# Fitting a minibinder to a PRD domain surface

The surface this binder covers is mostly helical, with hydrophobic side chains set among polar and charged ones. It belongs to a PRD domain-containing protein from Erysipelothrix.

Target sequence: MEERLKVLRENNIIDQDVHDYCLNVYEGIIKREGLDSSAAEVLLTHLAMATQRIRNDDVVNAMDDFILDEIKMFADFERVQVLTTEILTDGVVEFPDSEMQFIWLHLSNVLRENGGDN

Starting minibinder, 69 residues: QRRLSEEEFDRLFERAERYLQEGNATEEEVRELMDEFDEAAAASDPFTAAVYRTTFYYYAEILLFRVRQ

The two are predicted to dock like this:
């Protein structure tokens, strides 16, 4: 988990406070929820890169509707929404809806991989 | 469990990370990486492909920006 964030920091891809924010998400939310996995590593990598891109005024395109529909059909979609809100509450930037929806995507993958239970 | 497609995506991410750390990839090498990703994505279920595509595109955009510097 920490190694990929370290690579991004050491290569000046993300700022130090972005790096620290993502470690706090890992320690405070990911571990608490029992979601520590390779899928969570991908989520945190995405979170770090997205946060830095938003800080640099570099907004991405909206997600394709067919993927969004898949996310909304996920049985645990309400948990995805709650966790996403919690993750983004302490963020160092404000996430536009398009970036928030990509966090939904990654959390859906994490919850699918872990079965959603500890 | 996602075994074979996840392994292929992990190898592509590892290569993207090596290009980022080493800083010596050419635009052609980055495009080849992107083509290989597209092939892996086409061979995978759409949800899994979408998960890895979002993170991969961030790597690809950074790499393309750097090779043009």
């Amino acid at each position: 988990m920490e190694e990929r964030l370290k690579v991004l920091r050491e290569n000046n891809i993300i700022d130090q406070d972005v790096h620290d924010y993502c470690l706090n998400v890992y320690e405070g939310i990911i571990k608490r929820e029992g979601l520590d996995s390779s899928a969570a590593e991908v989520l945190l990598t995405h979170l770090a890169m997205a946060t830095q891109r938003i800080r640099n005024d570099d907004v991405v395109n909206a997600m394709d509707d067919f993927i969004l529909d898949e996310i909304k059909m996920f049985a645990d979609f309400e948990r995805v929404q709650v966790l996403t809100t919690e993750i983004l509450t302490d963020g160092v930037v404000e996430f536009p809806d398009s970036e928030m929806q990509f966090i939904w995507l990654h959390l859906s993958n994490v919850l699918r991989e872990n079965g959603g239970d500890n | 469990q996602r075994r074979l497609s996840e392994e292929e995506f992990d190898r592509l991410f590892e290569r993207a990370e090596r290009y980022l750390q080493e800083g010596n990839a050419t635009e052609e090498e980055v495009r080849e990486l992107m083509d290989e990703f597209d092939e892996a994505a086409a061979a995978s279920d759409p949800f899994t492909a979408a998960v890895y595509r979002t993170t991969f595109y961030y790597y690809a955009e950074i790499l393309l920006f750097r090779v043009r510097q």

Every structure and verdict here reflects a computer model's picture of the interface, with nothing measured in a lab. All mutations are in the binder, and each mutant is built from and compared with the current lead, initially the starting design.

## Mutant 1

Problem: F47, on binder helix 3, packs against target E70, L105, S108, N109 and R112. What does F47→S do?

Solution: It is predicted to be severely damaging. The binder no longer docks convincingly, probably because a small polar serine cannot fill the space the ring occupies.

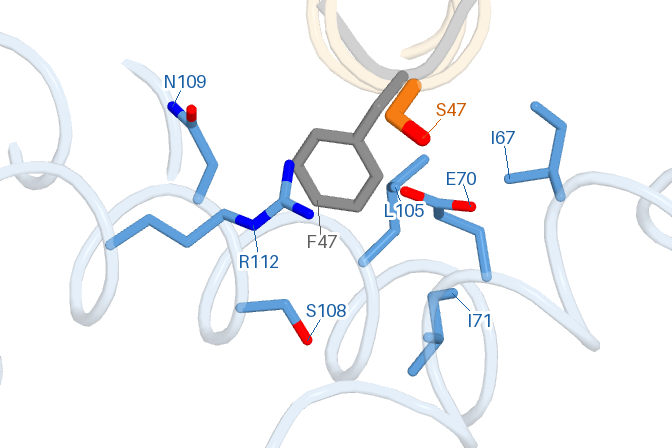
F47→S overlaid on the earlier pose near target E70, L105 and R112, with the old side chain gray, the new one orange and target residues blue. In every panel, a dashed line is a polar contact in that particular model; the description keeps to bonds found in a majority of the models.

## Mutant 2

Problem: Binder E6, on helix 1, lies near the like-charged target E113, while Y59, on helix 3, rests on target T45 and M49. How does E6→R/Y59→K fare?

Solution: It ranks far worse, with no reliable placement. Arginine should ease the repulsion, so burying a lysine in place of tyrosine is the likelier problem, though neither mutation is tested alone.

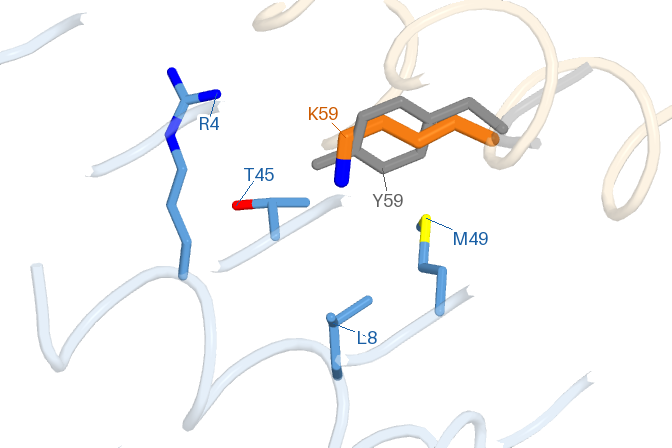
Y59→K overlaid on the earlier pose near target L8, T45 and M49.

## Mutant 3

Problem: T55, on binder helix 3, touches target V42 and T45 and hydrogen-bonds to target H106. What follows from T55→V?

Solution: The mutant comes out ahead in the prediction and becomes the current lead. V55 gives up the hydrogen bond but keeps the packing and adds target H46. Valine has threonine's shape with a methyl replacing the hydroxyl, which seems to suit this partly hydrophobic spot.

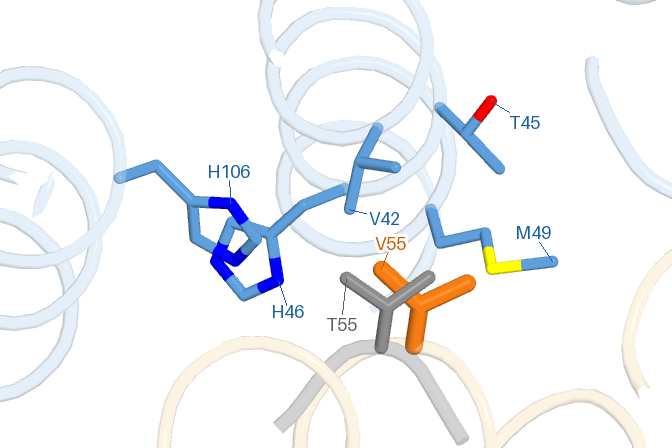
T55→V among target V42, T45, H46 and H106.

## Mutant 4

Problem: Binder E6 still sits near target E113, and Y58, on helix 3, lies against target M49 and R53. Where does E6→F/Y58→P rank?

Solution: It ranks better, and both mutations join V55 in the current lead. F6 packs against E113, while P58 retains only M49. Binder F13 gains target R4 and T45, and binder E14 forms a salt bridge with R4. Relief of charge repulsion may contribute, but the credit cannot be divided. Proline usually strains a helix, and the contacts do not explain its acceptance here.

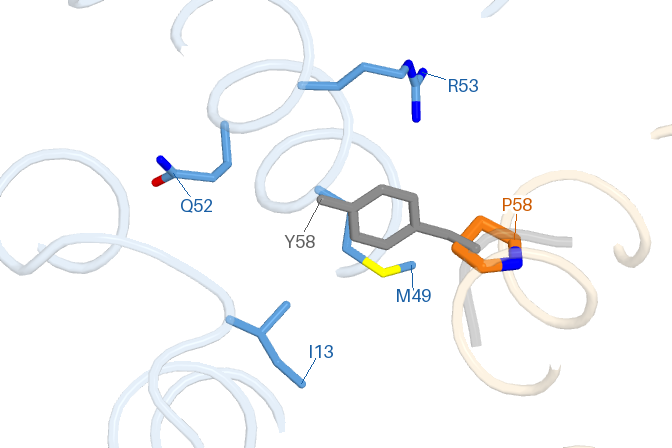
Y58→P beside target M49 and R53.

## Mutant 5

Problem: On binder helix 1, E17 forms a salt bridge with target R4, and L20 touches target N11 and I13. What is the effect of E17→Y/L20→H?

Solution: The prediction puts this mutant far behind. Y17 packs on target R4 and V7, and H20 hydrogen-bonds to N11 while still touching I13. These contacts apparently cannot make up for losing the salt bridge, the leucine or both.

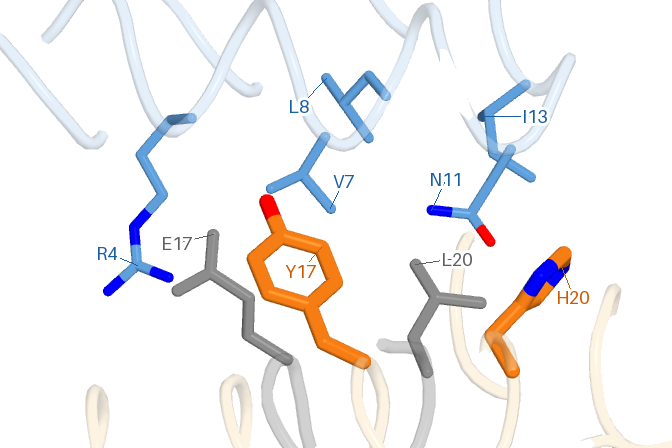
E17→Y/L20→H facing target R4, V7, N11 and I13.

## Mutant 6

Problem: Binder F47 covers target L105, S108, N109 and R112, and binder Y59 meets target L8, T45 and M49. How does F47→P/Y59→H compare?

Solution: It ranks much worse and has no dependable docked structure. Both positions lose hydrophobic surface. The serine result at 47 suggests that removing that ring could be enough.

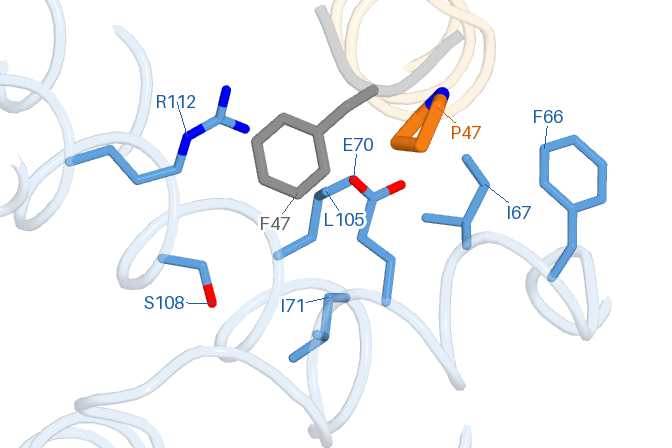
F47→P overlaid on the earlier pose near target L105, S108 and R112.

## Mutant 7

Problem: Binder F6 leans on target E113, and binder L20 on target N11 and I13. What happens with F6→I/L20→K?

Solution: The pair is predicted to be highly damaging. I6 only grazes target S38 and E113, and K20 keeps N11 but loses I13. Binder I62 also leaves I13, and binder R66 loses its hydrogen bond to the N11 backbone. A charge beside I13 may unsettle this corner, although the smaller residue at 6 could share the blame.

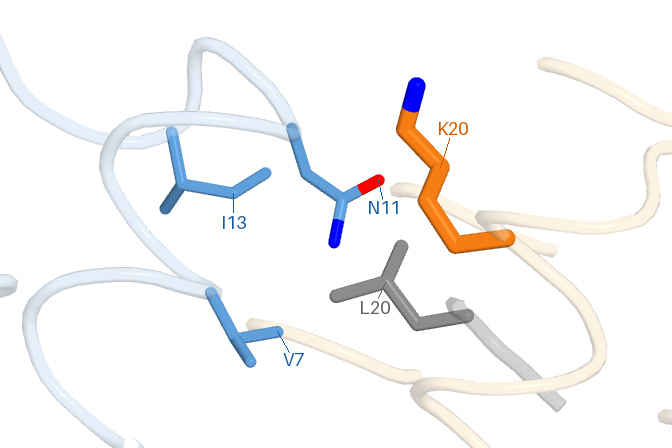
L20→K near target V7, N11 and I13.

## Mutant 8

Problem: Binder F13, on helix 1, contacts target R4 and T45, while V51, on helix 3, contacts target L105 and N109. What comes of F13→Y/V51→H?

Solution: This mutant falls well behind in the prediction. Y13 hydrogen-bonds to T45, and H51 leaves L105 to reach target A39, V42 and H106, hydrogen-bonding to the last. Burying polar groups may cost more than these bonds repay.

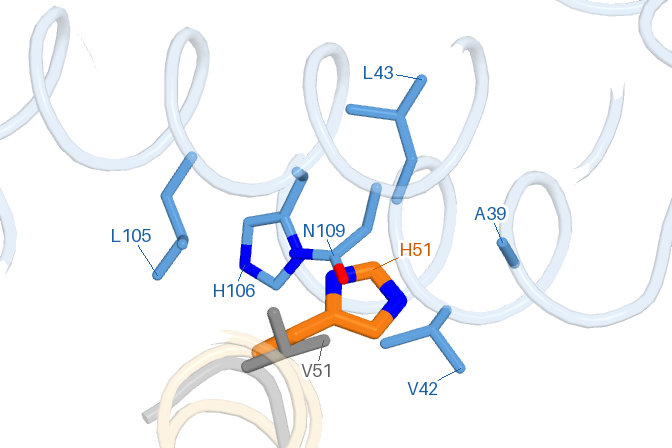
V51→H among target A39, V42, L105, H106 and N109.

## Mutant 9

Problem: Binder V55 nestles against target V42, T45, H46 and M49. R66, further along helix 3, hydrogen-bonds to target N11, including its backbone. How does V55→F/R66→L perform?

Solution: It ranks far worse. F55 keeps only V42 and T45, and L66 makes no lasting contact. The ring is probably too bulky, and leucine's side chain cannot form hydrogen bonds.

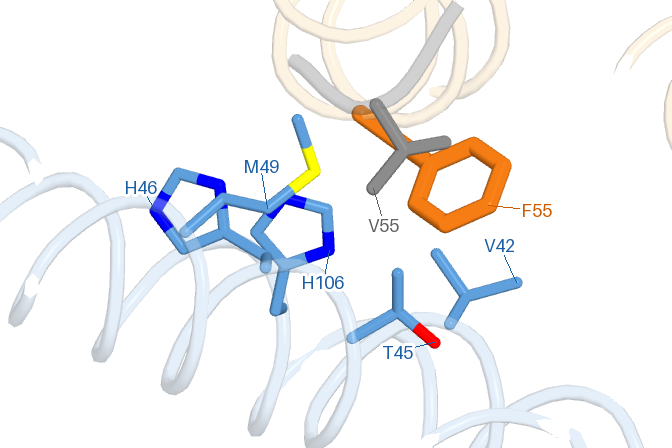
V55→F beside target V42, T45, H46 and M49.

## Mutant 10

Problem: Binder L20 packs against target N11 and I13, and A50, on helix 3, just brushes target L105. What does L20→K/A50→N do?

Solution: Heavy damage is predicted, and the binder's position becomes uncertain. Lysine at 20 appears in a poor mutant again, which casts suspicion on it, but a polar asparagine near L105 may hurt too.

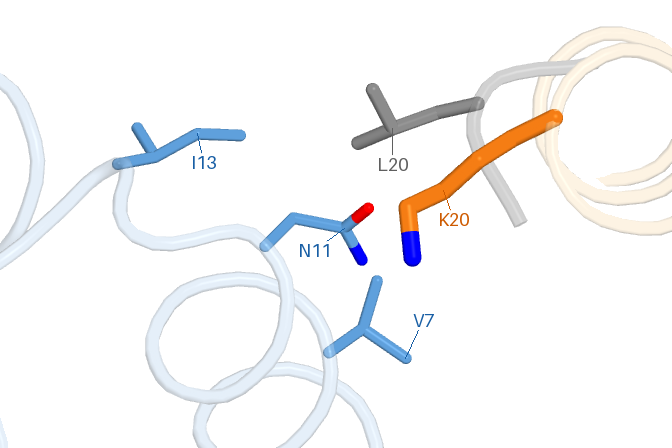
L20→K overlaid on the earlier pose near target N11 and I13.

## Mutant 11

Problem: Binder L20 meets target N11 and I13, while binder F47 sits against target L105, S108, N109 and R112. How does L20→Q/F47→N rank?

Solution: It ranks far below the current lead, with no credible binding arrangement. Amides replace hydrophobic side chains at separate parts of the interface, presumably weakening the packing at one or both.

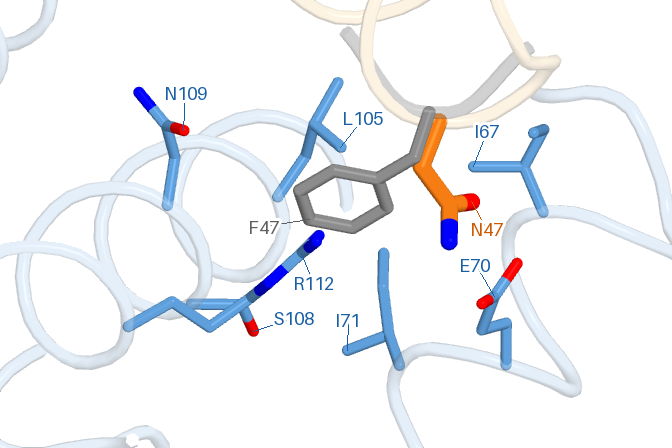
F47→N overlaid on the earlier pose near target L105, N109 and R112.

## Mutant 12

Problem: R2, in a binder loop, has no regular target partner, whereas binder V55 touches target V42, T45, H46 and M49. What results from R2→Y/V55→L?

Solution: The mutant comes out behind in the prediction. Y2 also stays clear of the target. L55 loses H46 and M49, as phenylalanine did, and binder T54 loses its hydrogen bond to H46. The site appears to prefer valine's compact shape.

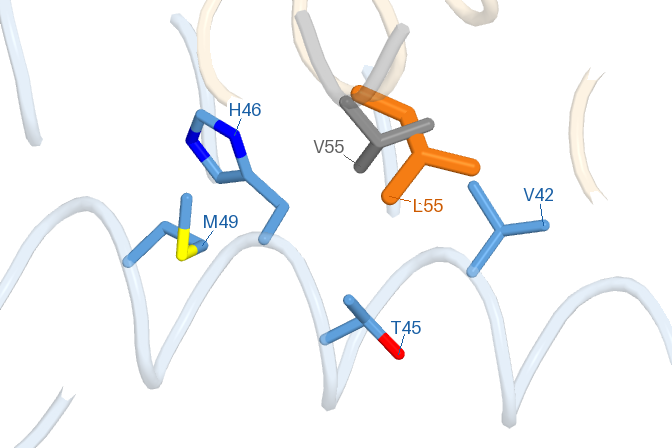
V55→L beside target V42, T45, H46 and M49.

## Mutant 13

Problem: Q21, on binder helix 1, rests on target V7, and binder V51 on target L105 and N109. What is the verdict on Q21→H/V51→S?

Solution: The combination is predicted to be damaging. H21 leaves V7 and only skims target N11. S51 keeps L105 and hydrogen-bonds to N109, while binder F47 shifts from packing on S108 and N109 toward target I67 and I71. Serine may be too small to hold the arrangement, though the lost V7 contact could also matter.

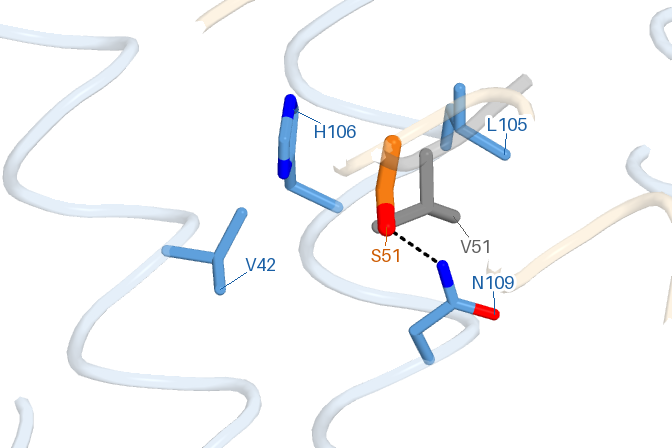
V51→S near target L105 and N109.

## Mutant 14

Problem: Binder E17 pairs with target R4, and binder L20 lies on target N11 and I13. How does E17→K/L20→V fare?

Solution: It ranks much worse, and no trustworthy complex emerges. Lysine likely turns attraction to R4 into repulsion, and the shorter valine may not reach I13.

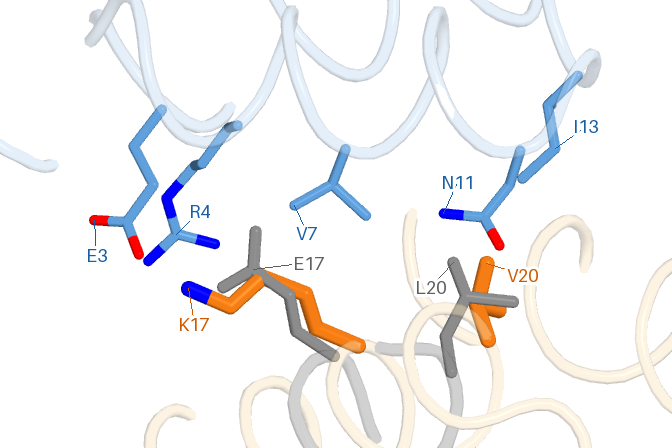
E17→K/L20→V overlaid on the earlier pose near target R4, N11 and I13.

## Mutant 15

Problem: Binder F13 packs against target R4 and T45, while Y57, on helix 3, has no consistent target contact. What follows from F13→M/Y57→R?

Solution: The pair is predicted to be strongly advantageous, and both mutations enter the current lead. M13 keeps only R4, and R57 remains out of contact. Binder F6 and F9 now pack on target V42, which binder V55 leaves, and the salt bridge from binder E14 disappears. Flexible methionine may let helix 1 settle differently, but an indirect effect of R57 is also possible.

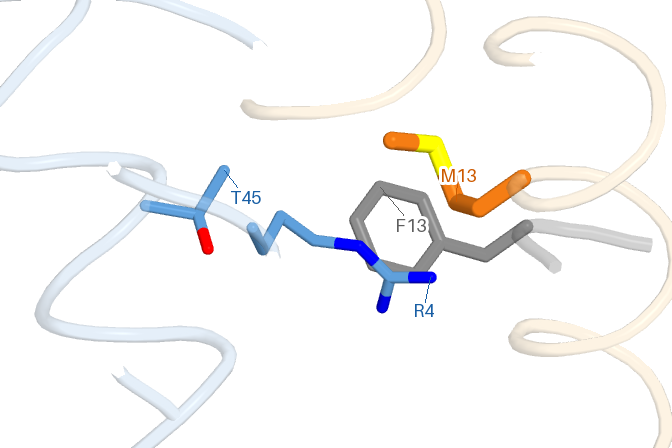
F13→M beside target R4 and T45.

## Mutant 16

Problem: D10, on binder helix 1, forms a salt bridge with target R4 but lies near the like-charged target E41. Binder V51 touches target L105 and N109. What does D10→L/V51→I do?

Solution: The prediction places it far behind. L10 hardly reaches R4, and binder M13 loses R4 too. I51 keeps valine's partners, but binder F47 loses target S108, and binder T54 its hydrogen bond to target H46. The salt bridge may outweigh the repulsion, or isoleucine may crowd its neighbors.

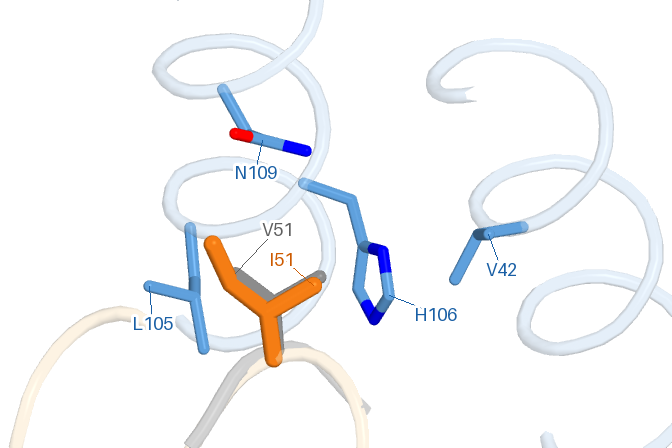
V51→I near target V42, L105 and N109.

## What the target wants

The best design is mutant 15, carrying E6→F/F13→M/T55→V/Y57→R/Y58→P. It ranks far better than the start, and its interface is predicted with confidence.

Final sequence: QRRLSFEEFDRLMERAERYLQEGNATEEEVRELMDEFDEAAAASDPFTAAVYRTVFRPYAEILLFRVRQ

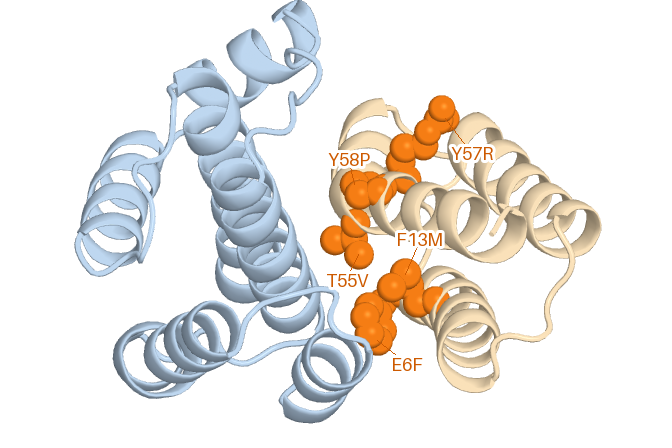
The whole final complex, with the target pale blue, the binder pale orange and side chains that differ from the start as orange spheres.

On binder helix 3, the predictions favor a large hydrophobic ring at 47, against target L105 and its neighbors, and compact valines at 51 and 55. Binder T54 hydrogen-bonds to target H46 and H106, Y59 covers target L8 and M49, and R66 bonds to the target's N11 backbone.

On helix 1, they favor acidic residues at 10 and 17 for target R4, with methionine at 13 packing on it, phenylalanines at 6 and 9 over target V42, and leucine at 20 beside target I13.

They disfavor small or polar replacements at 47, polar or charged ones at 20, 51 and 59, extra bulk at 55, and losing the charge pairs with target R4. Only F47→S and T55→V are tested alone, so the other preferences are less certain.